The target was ADP-ribose 1''-phosphate phosphatase from the fungal order Eurotiales; the sequence used may be one domain of the protein. The binder was a nanobody, a single antibody domain whose three variable loops (CDR1 to CDR3) make most of the contacts. Structures and effects alike were computed from modelled interfaces, not measured at the bench. Both chains are numbered sequentially from their first residue.

Target sequence: MDLPSVQSKITEIEGDLFHAPDGAALIHACNCQGSWGKGIAKAFKDKYPAAFAIYRSHCQNLLSSPRYRFEPAVQSEESHARSSRGVQLPEGTALIIPPQKRDSEANGKKHWIICLFTSRGFGRAVSPPDVIVRNTELAVADMTRQLAELQAGQSSEEESVEELWSCRFNAGLFGVPWERSRTVLEDAGLEVTVVRPHGG

Starting nanobody: QVQLVESGGGLVQPGGSLRLSCAASGFTISDYWMYWVRQAPGKGPEWLSHMYGSGSNIKYTDSVKGRFTISRDNAKNTLYLQMNSLKPDDTAVYYCVAVRFGRRLKMYWGQGTQVTVSS

Modelled complex:
Amino acid sequence: MDLPSVQSKITEIEGDLFHAPDGAALIHACNCQGSWGKGIAKAFKDKYPAAFAIYRSHCQNLLSSPRYRFEPAVQSEESHARSSRGVQLPEGTALIIPPQKRDSEANGKKHWIICLFTSRGFGRAVSPPDVIVRNTELAVADMTRQLAELQAGQSSEEESVEELWSCRFNAGLFGVPWERSRTVLEDAGLEVTVVRPHGG
Amino acid sequence: QVQLVESGGGLVQPGGSLRLSCAASGFTISDYWMYWVRQAPGKGPEWLSHMYGSGSNIKYTDSVKGRFTISRDNAKNTLYLQMNSLKPDDTAVYYCVAVRFGRRLKMYWGQGTQVTVSS
Repeated sequence: MDLPSVQSKITEIEGDLFHAPDGAALIHACNCQGSWGKGIAKAFKDKYPAAFAIYRSHCQNLLSSPRYRFEPAVQSEESHARSSRGVQLPEGTALIIPPQKRDSEANGKKHWIICLFTSRGFGRAVSPPDVIVRNTELAVADMTRQLAELQAGQSSEEESVEELWSCRFNAGLFGVPWERSRTVLEDAGLEVTVVRPHGG
Repeated sequence: QVQLVESGGGLVQPGGSLRLSCAASGFTISDYWMYWVRQAPGKGPEWLSHMYGSGSNIKYTDSVKGRFTISRDNAKNTLYLQMNSLKPDDTAVYYCVAVRFGRRLKMYWGQGTQVTVSS
């Protein structure tokens, strides 16, 4: 009876993430610079241009008026000098974007978009793997708090997150082996449908 | 049946301490994301602190960091909030909230316990 009482359930399938059921929240990893230019981020921008505008505005606001969090030192195998200013937002946080009317009408489904800010930059400025994994832990915890707050404050069924779906975030252009990010989801006790594209 | 029962609230002078308890039944608290949430009169809810898993997922909002401590006793299936250096602004109803992030999010609230900080 007791075993297993609660297990995270990560179901991995091959398919198209954007065919997720109505009301699903689609999780992906984002840079803090407001750019969805390549890889699956470009597909998100193409499918959800209104959600992209919100993500970009969020990043631009924090770049122009920086705000910071100070967190305990990251335990890492690599030792490097710490910034005396803490960590600039939105790094290590989550942004939950409700279904946008324009996007929902175009796609025929209401999808929430969840941005996990795991890397400060992109391309040559992608954060080191250990930093990305730590940011993933922090962003997932931030996401869970925000999901709980949303449910506590919501009265409309149309604004409820029905289930969590994701890509293999961090494993593409950010270069972190998927198992490290999967472990974060498992350790957080989440049930997530993870979609790998065909020919992946 | 899932149930959360808060206790330990009351009247205390500024600078005093209280320890809130949240006894859980119908589930194992270590399997859930556990939160303390307070609501002062005329204000929206403030999510103060959470705890999950082995205890590595503990976080506090800035307004209580350094003064409040979340903890749990798995054998008693009970969550605690130790509140030190209490201020009049801490006056609120304090709720214990349990959340499970399965296929669908499940959320359970206690009835709340009143904390009043006044001279």

In the starting model, the nanobody lay across a helical surface of the target and reached the neighboring 187–191 segment. From CDR1, W33 packed against target A141, T144 and A188 and hydrogen-bonded to the backbone of A188, while Y35 lay against R145 and A148. From CDR2, Y52 covered A188 and hydrogen-bonded to the backbone of G189. CDR3 supplied the rest: R100 lay on V6, F101 filled a pocket formed by T144, L147 and L190 and paired backbone to backbone with E191, R103 made a salt bridge with E163, and L105 and M107 lay along the helical residues L147, A148, Q151 and A152. The framework tryptophans W47 and W109 added contacts at the edge.

Trial 1 combined Y35L/F101L/L105F. In the starting design, Y35 touched R145 and A148, F101 sat among T144, L147 and L190, and L105 lay on L147 and Q151. As a result of Y35L/F101L/L105F, predicted affinity decreased by a large margin, and the starting design remained the current lead. The variant's interface could not be modelled with confidence, so no new contacts can be described. Two aromatic rings were lost and one was added elsewhere, which may have upset the packing, but the three changes cannot be separated.

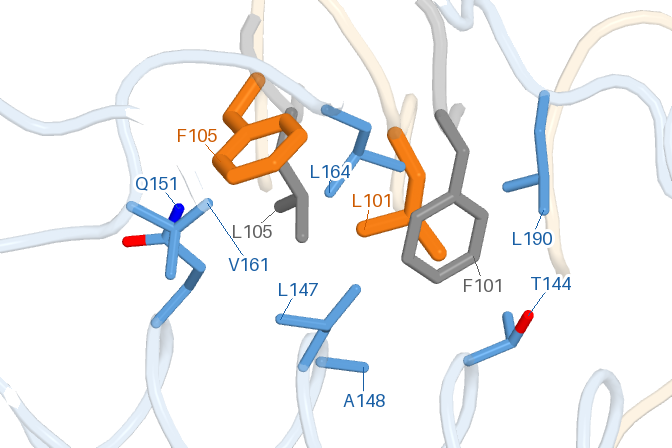
Changes F101L and L105F near target residues T144, L147, Q151 and L190, with the old side chains in gray, the new ones in orange and the target in blue. These views use one predicted model apiece and draw its polar contacts as dashes; some don't hold up in repeat predictions, and the text doesn't count them.

Trial 2 made the single change N57V in CDR2. N57 had no steady contact with the target. Seemingly, the N57V variant's predicted affinity for the target, compared with that of the current lead, was about the same, and the change was not kept. V57 only grazed A141. So slight a contact probably offered little to gain or lose.

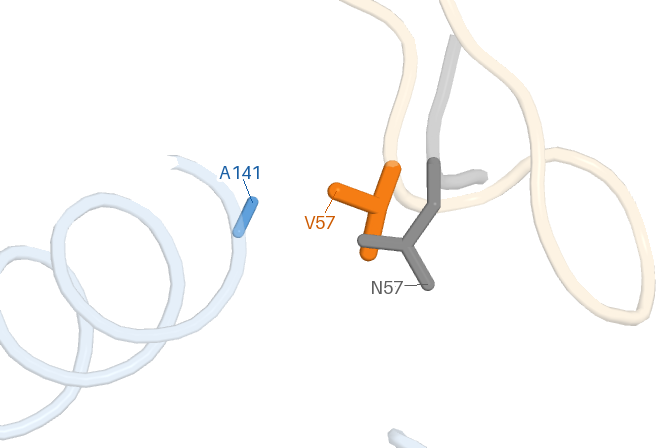
Change N57V in CDR2, beside target residue A141.

Trial 3 combined D31Y/W33T/L105D. D31 made only marginal contact with S5 and V6, W33 packed on A141, T144 and A188 with its hydrogen bond to the A188 backbone, and L105 lay on L147 and Q151. The D31Y/W33T/L105D variant was predicted to be a much weaker binder than the current lead, which stayed unchanged. Its binding pose was not reliable. A likely reason is the loss of nonpolar surface, since threonine is far smaller than tryptophan and aspartate puts a charge where leucine had met L147. The share of each change is unknown.

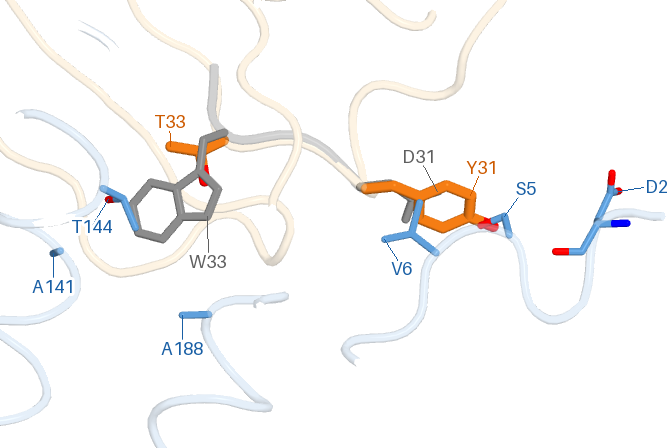
Changes W33T and D31Y laid onto the earlier design's pose, near target residues S5, V6, A141, T144 and A188.

Trial 4 tested W33Y alone, again at the residue that touched A141, T144 and A188 and hydrogen-bonded to the A188 backbone. With W33Y, the binder was predicted to bind the target far less avidly, and W33 was retained. No dependable interface was recovered for Y33. Tyrosine is also aromatic and can also hydrogen-bond, so the smaller ring may simply have covered too little of this surface.

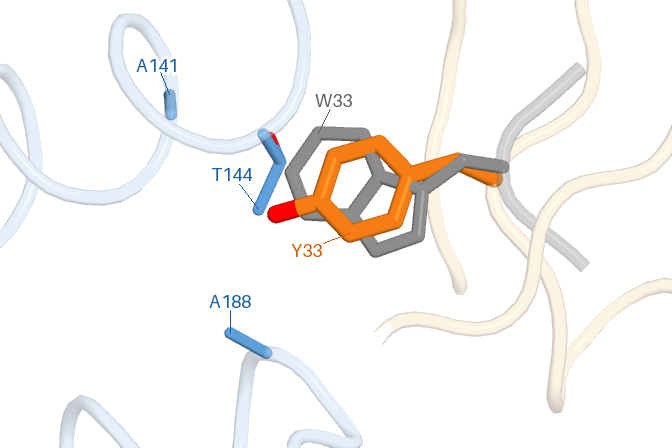
Change W33Y in CDR1, facing target residues A141, T144 and A188.

Trial 5 combined D31Y/V99I/R103H. D31 grazed S5 and V6, V99 grazed A148, and R103 held its salt bridge with E163 while its backbone hydrogen-bonded to E191. Entry D31Y/V99I/R103H — predicted effect: strongly unfavorable for binding, with the current lead left as it was. The modelled contacts were too uncertain to interpret. Histidine is often uncharged near neutral pH, so a weakened attraction to E163 is one plausible contribution, though the other two changes may have mattered as well.

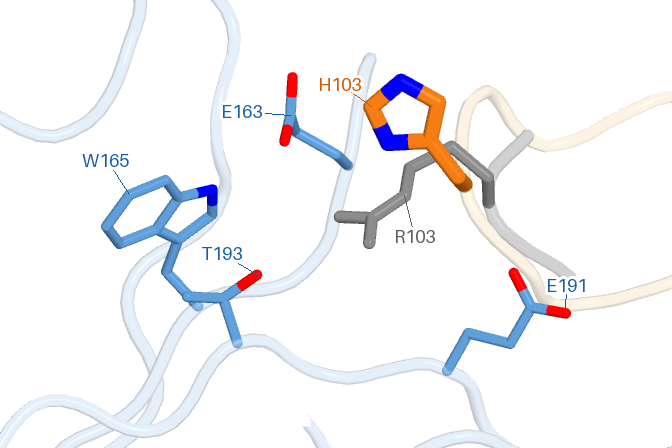
Change R103H in CDR3, near target residues E163, W165, E191 and T193.

Trial 6 combined D31N/Y52A/G102R. D31 was at the margin near S5 and V6, Y52 packed on A188 and hydrogen-bonded to the G189 backbone, and G102 only brushed E191. All told, the D31N/Y52A/G102R variant was predicted to bind the target much more weakly, and none of its changes was kept. The model gave no trustworthy placement for the new residues. Alanine has neither the ring nor the hydroxyl of Y52, which may account for part of the loss.

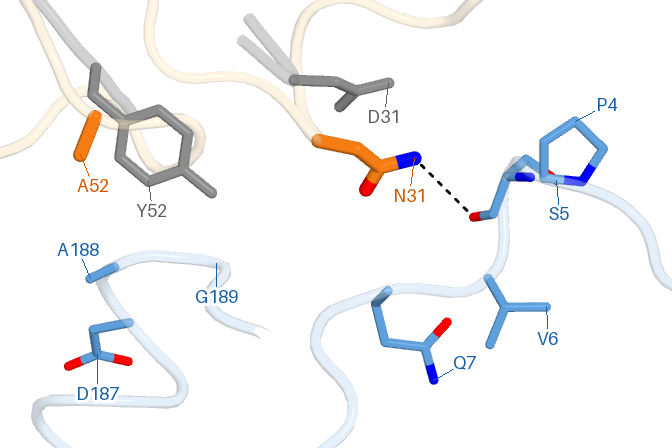
Changes Y52A and D31N, near target residues S5, V6, D187, A188 and G189.

Trial 7 tested Y52S alone, at the same tyrosine that covered A188 and hydrogen-bonded to the backbone of G189. As a result of Y52S, predicted affinity decreased greatly, and Y52 stayed in the current lead. Again the interface was not modelled confidently. Serine keeps a hydroxyl but has no ring, so the lost aromatic surface is the likelier cause.

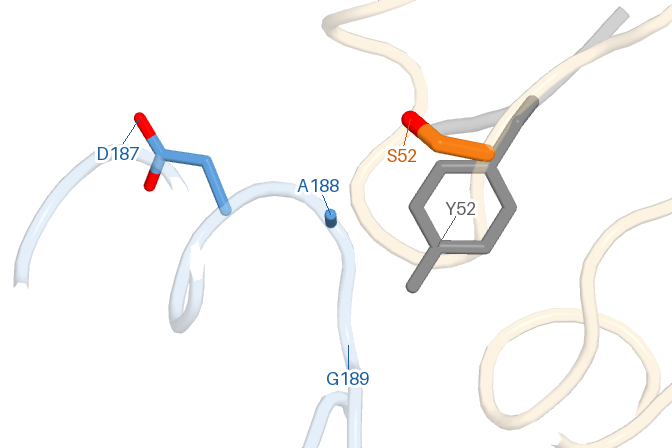
Change Y52S in CDR2, near target residues D187, A188 and G189.

Trial 8 combined Y35F/G102L/R103K. Y35 packed on R145 and A148, G102 barely reached E191, and R103 paired with E163 through its charge and with E191 through its backbone. Seemingly, the Y35F/G102L/R103K variant's predicted affinity for the target was higher than that of the current lead, and all three changes were carried forward. F35 kept the contacts with R145 and A148, L102 now packed on V6, and K103 stayed against E163 with its backbone hydrogen bond to E191 intact. The added nonpolar contact at V6 may have helped, but the trial does not isolate it.

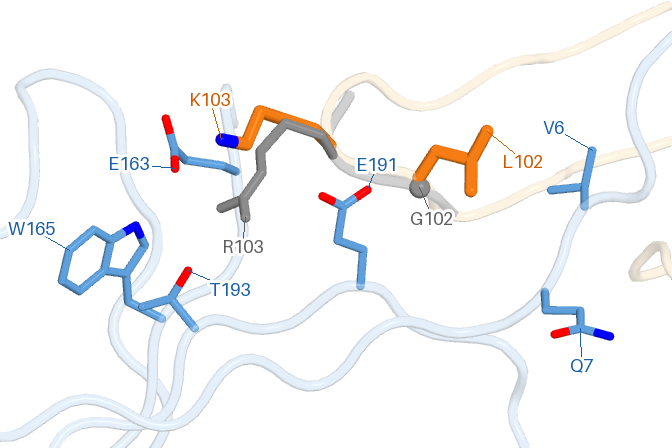
Changes R103K and G102L in CDR3, near target residues V6, E163, E191 and T193.

Trial 9 began from that new lead and combined R100K/L102R/K103Y. R100 and L102 both packed on V6, and K103 lay against E163 with its backbone bonded to E191. The R100K/L102R/K103Y variant was predicted to be a weaker binder than the current lead, and it was set aside. K100 and R102 made only marginal contacts, with R102 close to V6, K9 and E191, and Y103 kept the backbone hydrogen bond but not the packing on E163. Loss of a positive charge opposite E163 is a reasonable explanation, though not the only one.

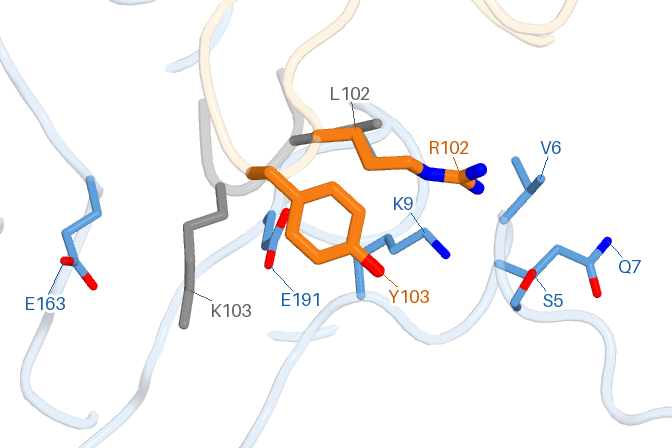
Changes K103Y and L102R in CDR3, near target residues V6, K9, E163 and E191.

Trial 10 combined R100I/F101M. R100 packed on V6, and F101 sat among T144, L147 and L190 with its backbone paired to E191. With R100I/F101M, the binder was predicted to bind the target less avidly, and the current lead stood. I100 found no steady partner, while M101 touched L147, L164 and L190, kept the backbone pairing and lost T144. New contacts by Y52 and L105 did not offset this. Methionine's flexible, nonaromatic chain may fill the pocket less well than phenylalanine, but R100I could also be responsible.

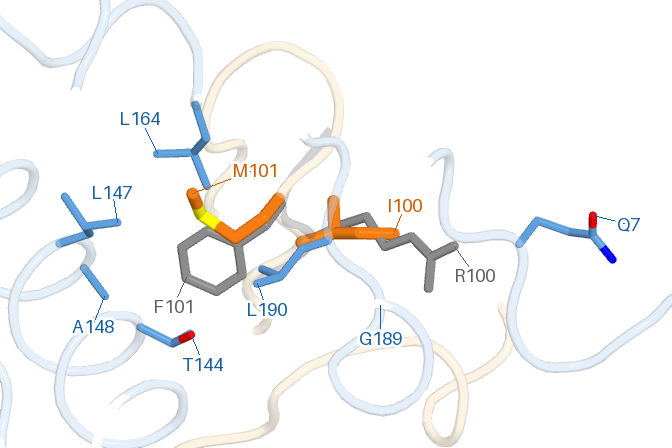
Changes F101M and R100I in CDR3, near target residues T144, L147, L164 and L190.

Trial 11 combined N57V/R100K. N57 grazed E137, and R100 packed on V6. Entry N57V/R100K — predicted effect: favorable for binding, and both changes entered the current lead. V57 lightly touched E137 and A141, and K100 retained only a slight contact with V6. Nearby in CDR2, H50 gained a hydrogen bond to the A141 backbone and packing on R145, and K59 came to rest on A141. These gains around A141 may explain the result better than the direct contacts of the changed residues.

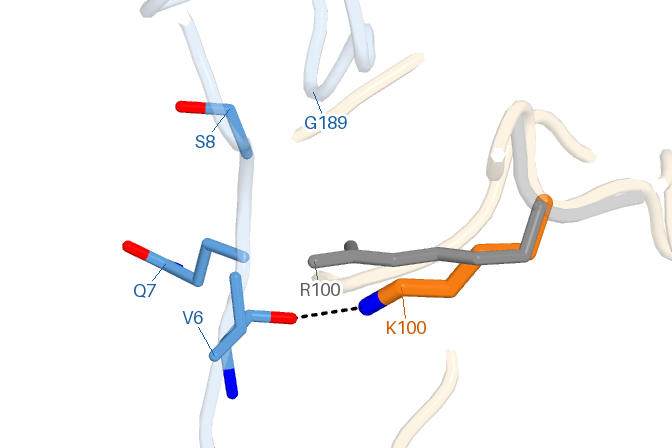
Change R100K in CDR3, near target residues V6, Q7, S8 and G189.

Trial 12 combined Y52H/L102K. Y52 now packed on D187, A188 and G189, and L102 only skimmed E191. All told, the Y52H/L102K variant was predicted to bind the target about as strongly as the current lead, and neither change was adopted. H52 kept its contact with A188 only, K102 still skimmed E191, and K103 lost its salt bridge with E163. Histidine is itself aromatic, which may have preserved enough of the tyrosine's role, but the contacts alone do not account for the even result.

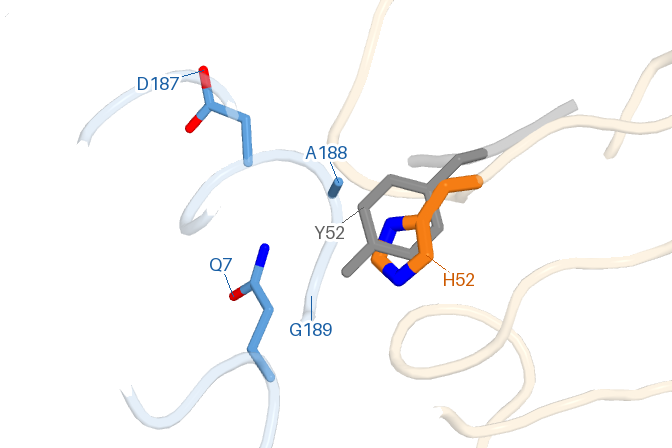
Change Y52H in CDR2, near target residues D187, A188 and G189.

Trial 13 tested L105I alone, at the CDR3 position that packed on L147 and Q151. As a result of L105I, predicted affinity increased, and I105 joined the current lead. I105 itself touched only Q151. Elsewhere, V57 packed on E137 and L102 on K9, while K100 came near K9, a pairing of like charges that should not help. The direct contacts do not explain the gain; the small shifts elsewhere might.

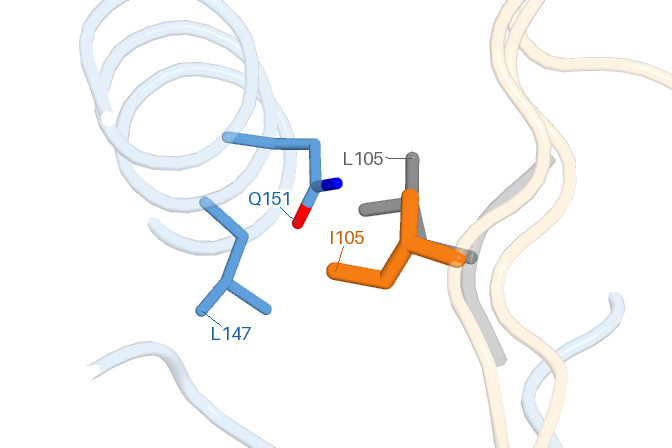
Change L105I in CDR3, near target residues L147 and Q151.

Trial 14 combined V57N/K103R, restoring the starting residue at both positions. V57 packed on E137 and A141, and K103 on E163 and E191 with its backbone bonded to E191. Seemingly, the V57N/K103R variant's predicted affinity for the target was far lower than that of the current lead, which was retained. R103 actually gained salt bridges with E163 and E191 and a hydrogen bond to T193. N57, however, had no steady contact, and H50 and K59 lost theirs around A141 and T144. Losing that CDR2 patch may have outweighed the added charge pairing.

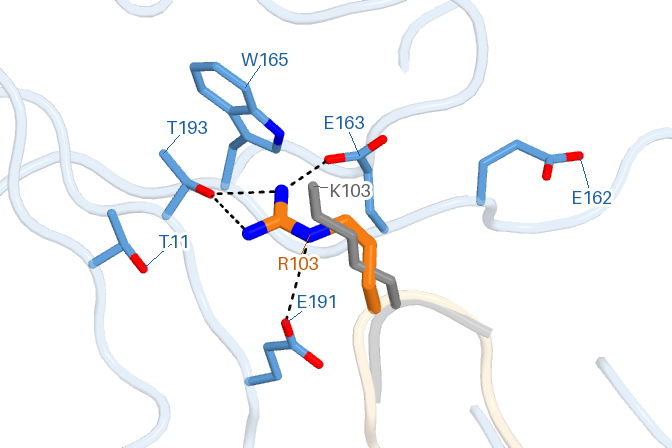
Change K103R in CDR3, near target residues E163, W165, E191 and T193.

Trial 15 tested K59S alone, where K59 packed on A141. The K59S variant was predicted to be no different from the current lead in binding, and K59 was kept. S59 had no steady contact, L102 left K9, and K100 was no longer close to K9. Relief of that like-charge approach may have balanced the lost packing.

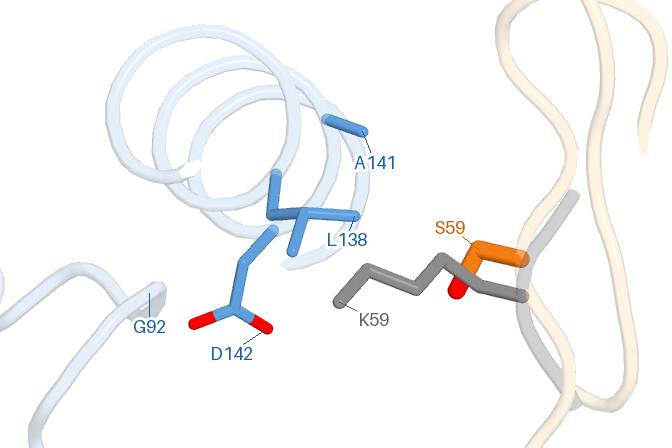
Change K59S in CDR2, near target residues G92, L138, A141 and D142.

Trial 16 combined S56D/V99A/F101K. S56 grazed R134, V99 grazed A148, and F101 filled the pocket of T144, L147 and L190 while pairing with the E191 backbone. With S56D/V99A/F101K, the binder was predicted to bind the target far less avidly, and the current lead was unchanged. The interface could not be placed reliably. A charged lysine is poorly suited to a largely nonpolar pocket, which is the likeliest reason, though the changes were not tested apart.

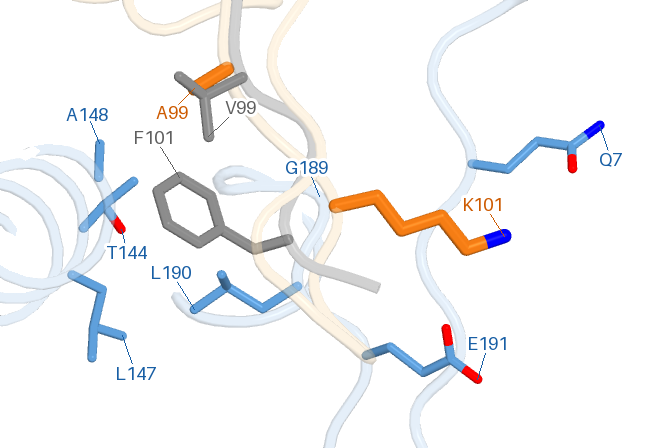
Changes F101K and V99A in CDR3, near target residues T144, L147, A148, L190 and E191.

Trial 17 combined Y52F/K59Y. Y52 packed on D187, A188 and G189, and K59 on A141. Entry Y52F/K59Y — predicted effect: unfavorable for binding, so both original residues stayed. F52 kept all its neighbors and added V6, while Y59 moved to R145. H50 lost its hydrogen bonds to A141 and T144, and V57 lost its packing on E137. That disturbance of CDR2 may explain the decline better than anything at F52 itself.

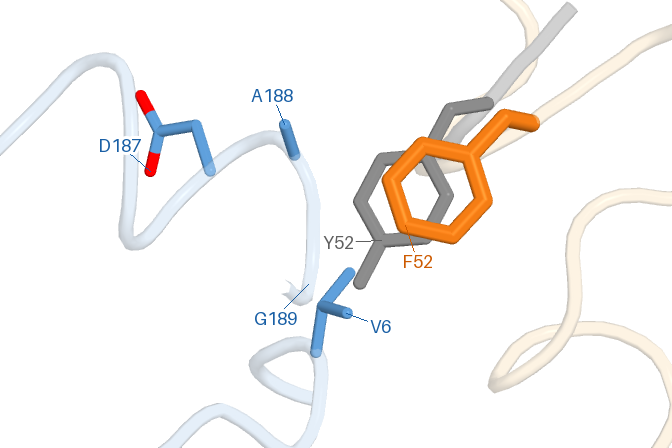
Change Y52F in CDR2, near target residues V6, D187, A188 and G189.

The best design overall was the lead from trial 13, which carried Y35F, N57V, R100K, G102L, R103K and L105I and was predicted to bind far more strongly than the starting design.

Final nanobody: QVQLVESGGGLVQPGGSLRLSCAASGFTISDYWMFWVRQAPGKGPEWLSHMYGSGSVIKYTDSVKGRFTISRDNAKNTLYLQMNSLKPDDTAVYYCVAVKFLKRIKMYWGQGTQVTVSS

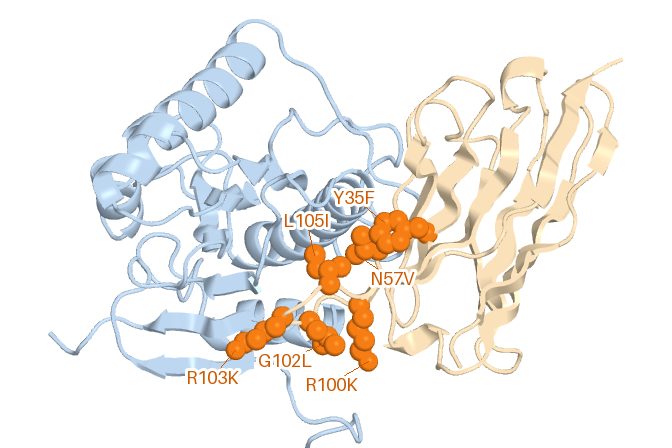
The whole final complex, with the target in pale blue, the binder in pale orange and the side chains that differ from the start as orange spheres.

Taken together, the predictions favor a binder that covers the target's helical surface with broad, mostly nonpolar side chains and places a positive charge beside E163. The clearest requirement is a tryptophan at binder position 33, against A141, T144 and A188, since even tyrosine was predicted to be much worse. Position 52, over A188 and G189, favors an aromatic ring: serine alone failed badly in the model, whereas histidine was tolerated in a pair. Phenylalanine is the best-supported choice at position 101, in the pocket of T144, L147 and L190, although leucine, methionine and lysine were tried there only alongside other changes.

At position 103, lysine appeared in every improved design, and arginine served in the start; histidine and tyrosine came only in weaker combinations. Position 105 favors isoleucine over leucine, for reasons the contacts leave open, while phenylalanine and aspartate appeared only in poor combinations. At position 35, phenylalanine was compatible with improvement, and leucine was seen only in a failed set. Valine at position 57 was neutral in the starting design but part of a later gain, so its value may depend on its surroundings. Position 59 looks permissive, as serine matched lysine there. The predictions advise against shrinking W33 or stripping the ring from Y52, and, less certainly, against putting charge into the nonpolar pocket around F101 or disturbing the CDR2 contacts near A141.